An arginine on a surface loop is the most distinctive residue at this site on the target, a protein tyrosine phosphatase from Umboniibacter. The binder is a helical minibinder of 75 residues. All structures and binding effects here, however plausible, are computed rather than measured.

Target sequence: MPLPPSAASKNRMMKLLIVCTHNRCRSILAEAIAAKLLAPDVQVRSAGSAAEGKVHPLSLQYLAQRGYETKDLHSESWDALGDWQPDIIITVCDSAANEACPLILGPAEKVHWGLVDPSKTTSDTAQCEANFMATIDLLEDRFAQAKAAFTVDITAEQLANSLRKLHH

Starting binder: MKTIEEFEEYAKASGDEYVQAAYMLYRRGVGGRESATLDEFFDAFDEQVEIFKDADPELYEKFLAVRDELLRRRQ

The arginine is the target's Arg24. The binder's second helix runs past it and across the target's Pro57, Leu58 and Thr125, while its third and fourth helices meet the stretch from Leu60 to Lys71. Each trial is compared with the reference, the best design so far.

## Trial 1: positions 12 and 28

Serine goes in place of Lys12, which grazes the target's Ser123, and tyrosine in place of Arg28, which rests against the target's Gln65. When introduced together, these mutations are predicted to impair binding severely. No reliable pose emerges. A rigid ring may fit poorly beside Gln65, but the effects of the mutations cannot be separated.

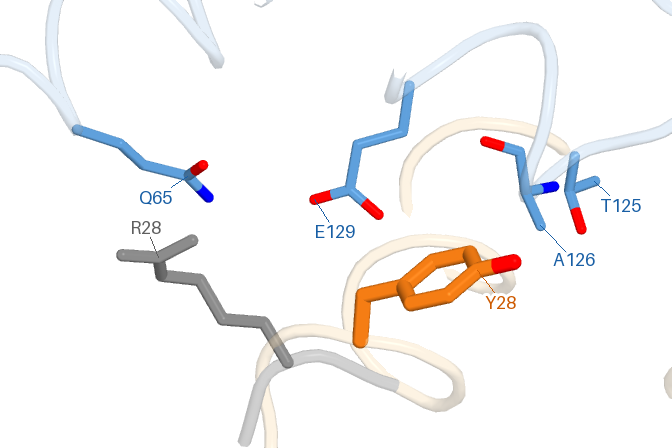
Tyrosine (orange) in place of Arg28 (gray), overlaid on the reference pose, with the target's Gln65, Thr125, Ala126 and Glu129 (blue). In every panel, a dashed line is a polar contact in that particular model; the discussion ignores those that don't recur across predictions.

## Trial 2: positions 17 and 24

The binder takes glycine in place of Glu17 and proline in place of Met24. Glu17 forms a salt bridge with the target's Arg24 and lies against His56 and Pro57; Met24 nestles among the target's Leu58, Thr125 and Cys128. The predicted binding call is a large loss. The complex cannot be modelled with confidence. Both new residues tend to destabilize helices, and either could be responsible.

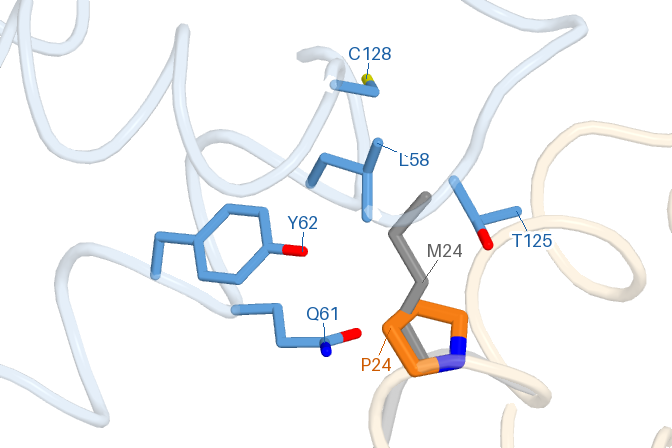
Proline in place of Met24, overlaid on the reference pose, with the target's Leu58, Thr125 and Cys128.

## Trial 3: position 17

This time the only mutation is glycine in place of Glu17, the partner of the target's Arg24. If it is introduced, binding is expected to weaken sharply. Again there is no dependable pose, so this mutation is damaging on its own. Glycine probably forfeits both the salt bridge and the packing, and may also loosen the helix.

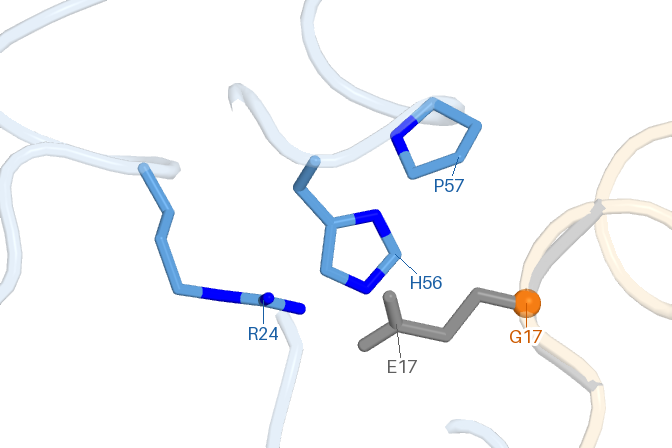
Glycine in place of Glu17, with the target's Arg24, His56 and Pro57.

## Trial 4: position 24

Glutamine goes in place of Met24, which contacts the target's Leu58, Thr125 and Cys128. Bearing this substitution, the binder is predicted to bind far less strongly. Its placement becomes uncertain. Glutamine is close to methionine in size and suits helices, so the likely problem is a polar amide in a largely nonpolar patch.

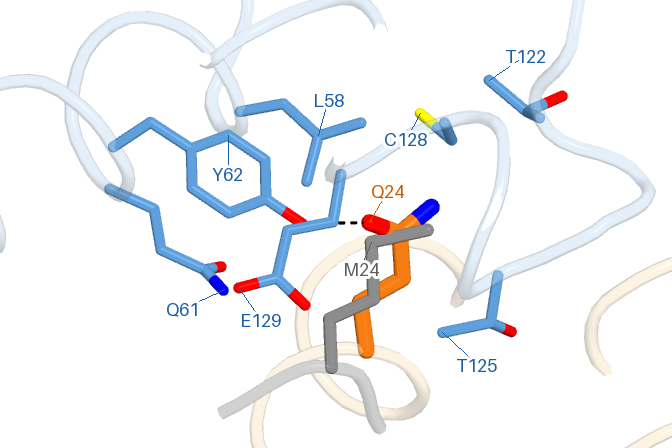
Glutamine in place of Met24, with the target's Leu58, Thr125 and Cys128.

## Trial 5: positions 20 and 56

The mutations are leucine in place of Gln20, which has no steady target contact, and asparagine in place of Asp56, which hydrogen-bonds to the target's Thr70. This variant's modelled engagement with the target intensifies, and it becomes the reference.

Leu20 now leans on the target's Thr122, and Asn56 keeps the bond to Thr70. Elsewhere, the binder's Glu8 gains a hydrogen bond to the target's Thr125, and its Lys12 bonds to the backbone of Ser123. Leucine may extend the nonpolar surface one turn from Met24, but neither mutation is tested alone.

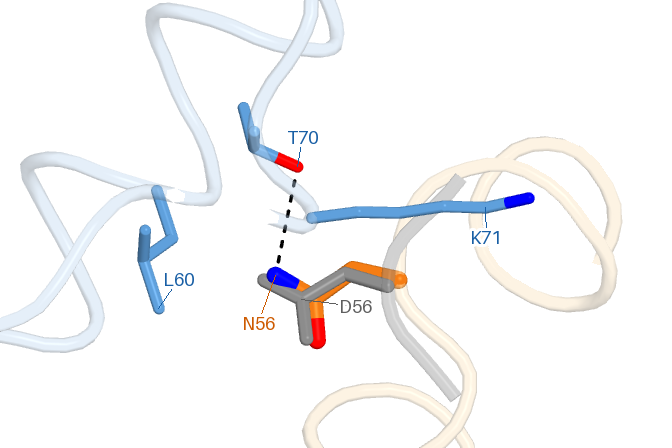
Asparagine in place of Asp56, with the target's Leu60, Thr70 and Lys71.

## Trial 6: position 52

Methionine goes in place of Phe52, whose ring lies against the target's Gln61 and Ala64. When introduced into this binder, it greatly impairs predicted binding. No convincing pose remains. Both residues are hydrophobic, which suggests that the broad, rigid ring covers this target helix in a way a flexible chain cannot.

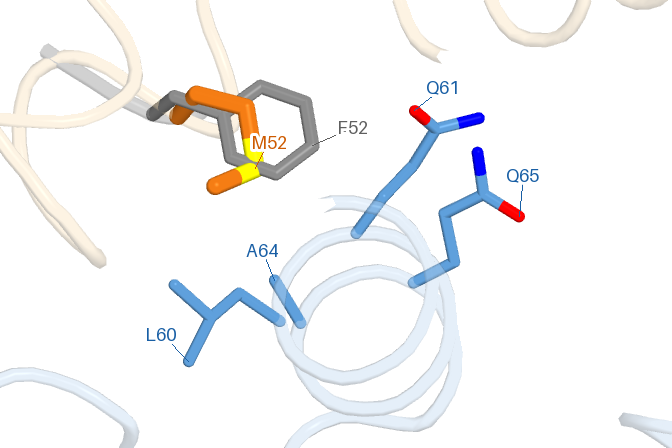
Methionine in place of Phe52, with the target's Leu60, Gln61, Ala64 and Gln65.

## Trial 7: position 28

The mutation is lysine in place of Arg28, which in the current reference touches the target's Gln65 and forms a salt bridge with Glu129. The computed binding call is essentially no change, and the reference stands. Lys28 still touches Gln65, but the salt bridge disappears, as does the contact between the binder's Ile51 and Gln65. This salt bridge apparently contributes little.

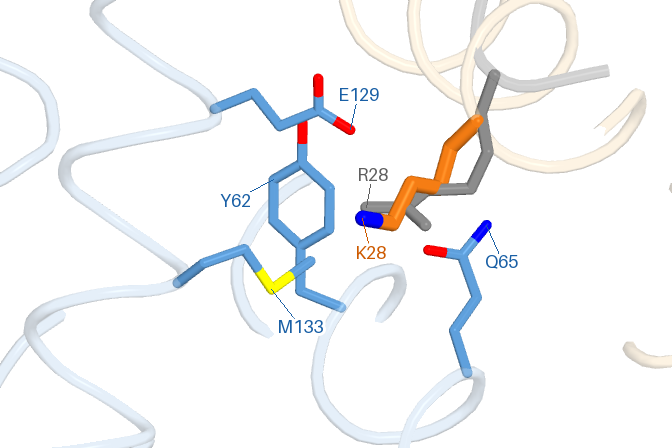
Lysine in place of Arg28, with the target's Tyr62, Gln65, Glu129 and Met133.

## Trial 8: position 21

Proline goes in place of Ala21, which sits against the target's Pro57 and Leu58 and hydrogen-bonds through its backbone to Gln61. If it is introduced, binding is expected to weaken drastically. The variant finds no trustworthy pose. Proline lacks a backbone amide hydrogen and probably distorts the helix just where it approaches the target closely.

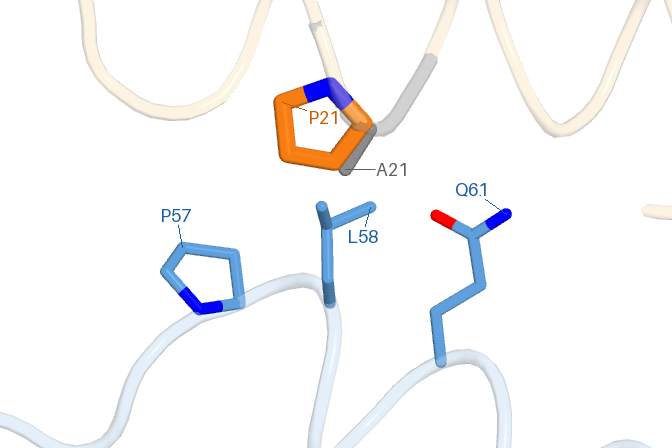
Proline in place of Ala21, with the target's Pro57, Leu58 and Gln61.

## Trial 9: position 22

The binder takes serine in place of Ala22, which only brushes the target's Gln61. Bearing this substitution, it is predicted to bind more strongly, and the mutation is carried forward. Ser22 makes the same marginal contact, so the contacts do not explain the gain.

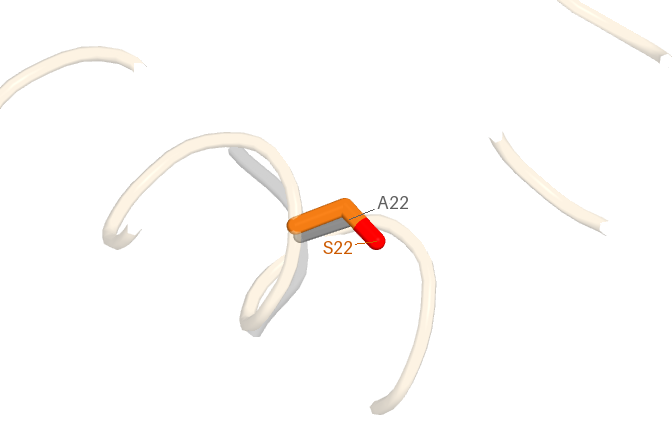
Serine in place of Ala22, with no target residue close enough to draw.

## Trial 10: position 63

Leucine goes in place of Phe63, which reaches from the fourth helix to the target's Gln61. The variant's modelled engagement with the target fades, and the mutation is dropped. Leu63 hardly reaches Gln61, suggesting that the larger ring is needed to fill this space. New contacts from the binder's Glu8 to the target's Thr125, and from its Asn56 to the backbone of Thr70, do not compensate.

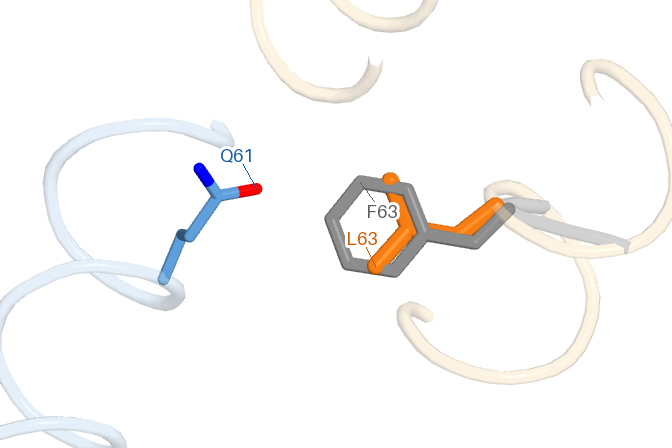
Leucine in place of Phe63, with the target's Gln61.

## Trial 11: position 17

The mutation is glutamine in place of Glu17, which still pairs with the target's Arg24 and touches His56 and Pro57. When introduced, it is predicted to impair binding severely. No pose is assigned with confidence. Glutamine keeps nearly the same shape but lacks the charge, which points to the salt bridge as this position's main contribution.

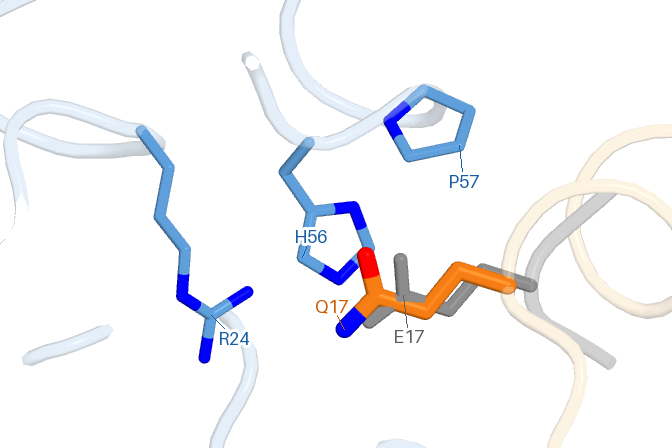
Glutamine in place of Glu17, with the target's Arg24, His56 and Pro57.

## Trial 12: position 28

Glutamine goes in place of Arg28, which now hydrogen-bonds to the target's Gln65 and forms a salt bridge with Glu129. The predicted binding call is a gain, making this the new reference.

Gln28 hydrogen-bonds to both Gln65 and Glu129, and the binder's Glu8 settles against the target's Thr125. An amide can donate and accept hydrogen bonds, and may link these partners with less flexibility to give up than arginine. Since lysine offers no gain, polar fit seems to matter more here than positive charge.

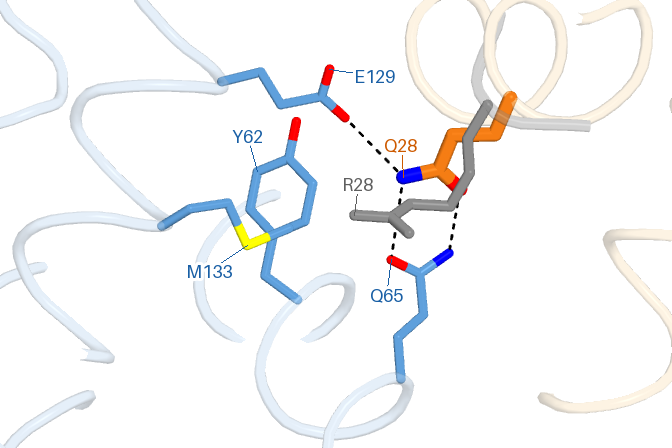
Glutamine in place of Arg28, with the target's Tyr62, Gln65, Glu129 and Met133.

## Trial 13: positions 17 and 24

The binder takes methionine in place of Glu17, the partner of the target's Arg24, and arginine in place of Met24, which contacts the target's Leu58, Thr125 and Cys128. If both are introduced, binding is expected to weaken greatly. No credible pose is found. The pair removes the acid and puts a charge into the nonpolar patch, and earlier trials suggest that either could suffice.

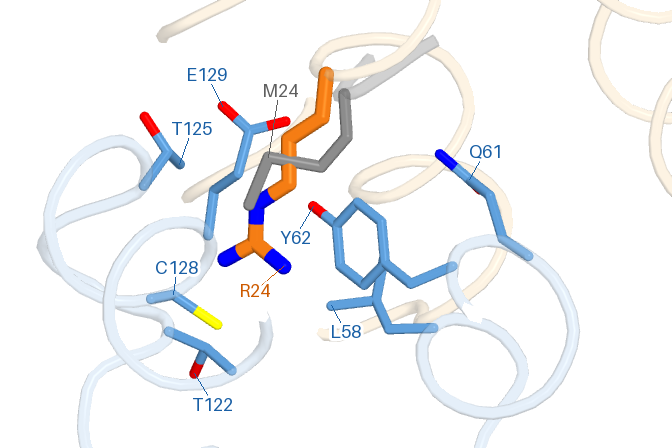
Arginine in place of Met24, overlaid on the reference pose, with the target's Leu58, Thr125, Cys128 and Glu129.

## Trial 14: position 17

Aspartate goes in place of Glu17, which meets the target's Arg24, His56 and Pro57. Bearing this substitution, the binder has about the same predicted binding strength, so the reference keeps glutamate. Asp17 preserves the salt bridge and the packing despite its shorter chain. Taken with the other variants here, this suggests that negative charge matters more than exact length.

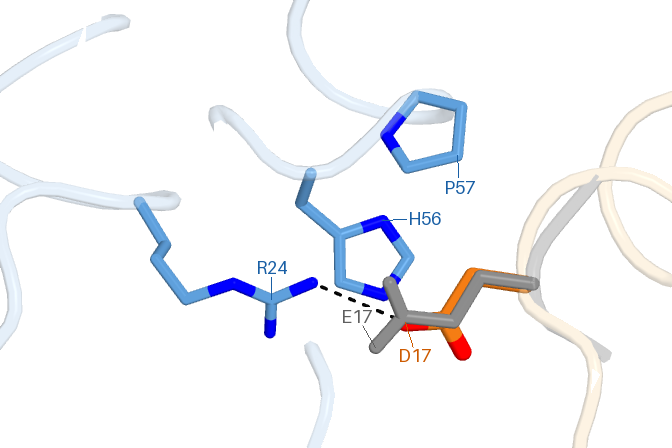
Aspartate in place of Glu17, with the target's Arg24, His56 and Pro57.

## Trial 15: position 55

The mutation is asparagine in place of Ala55, which lightly touches the target's Ala64, Thr70 and Lys71. The variant's modelled engagement remains roughly steady, and the mutation is not kept.

Asn55 lies against Ala64 and Thr70, hydrogen-bonds to Thr70 and the backbone of the target's Tyr68, and makes a backbone-to-backbone bond with Lys71. The binder's Asn56 also bonds to the Thr70 backbone. However, its Glu8, Leu20 and Phe52 lose contact with the target's Thr125, Leu58 and Gln65, respectively, which may cancel the additions.

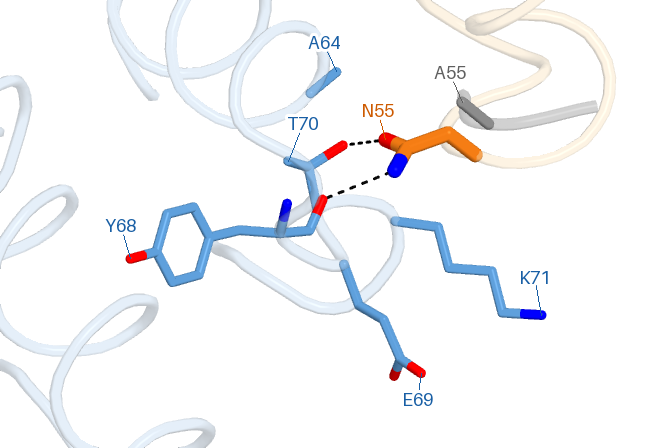
Asparagine in place of Ala55, with the target's Ala64, Tyr68, Thr70 and Lys71.

## The resulting design

The best design comes from trial 12 and carries Leu20, Ser22, Gln28 and Asn56. It is predicted to bind far better than the starting binder, with a confidently modelled interface.

Final binder: MKTIEEFEEYAKASGDEYVLASYMLYRQGVGGRESATLDEFFDAFDEQVEIFKDANPELYEKFLAVRDELLRRRQ

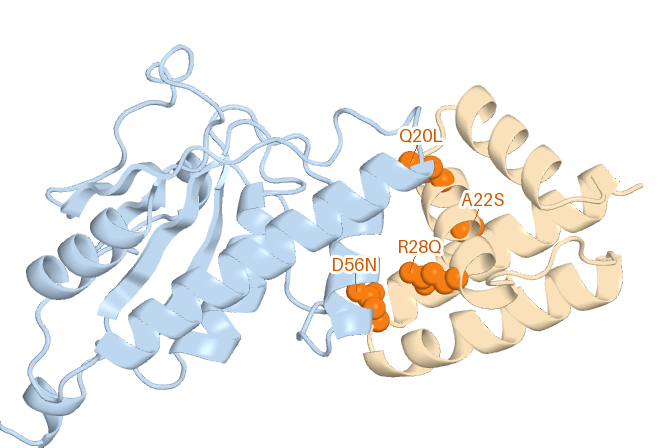
The final complex, with the target pale blue, the binder pale orange and the side chains that differ from the start as orange spheres.

## What this target wants

The predictions favor an acid, glutamate or aspartate, at binder position 17 to pair with the target's Arg24. They favor nonpolar methionine at 24 against the target's Leu58, Thr125 and Cys128, with alanine at 21 in an unbroken helix. Phenylalanine is preferred at both 52 and 63, beside the target's Gln61.

Around this core, glutamine at 28 suits the target's Gln65 and Glu129. Leucine at 20 and asparagine at 56 are favored as a pair, and serine at 22 helps for reasons that remain unclear.

The predictions argue against neutralizing position 17, making 24 polar, putting proline in the second helix or trading either aromatic ring for a slimmer chain. Extra hydrogen bonds at the edge, as at 55, bring no clear predicted benefit when packing is lost elsewhere.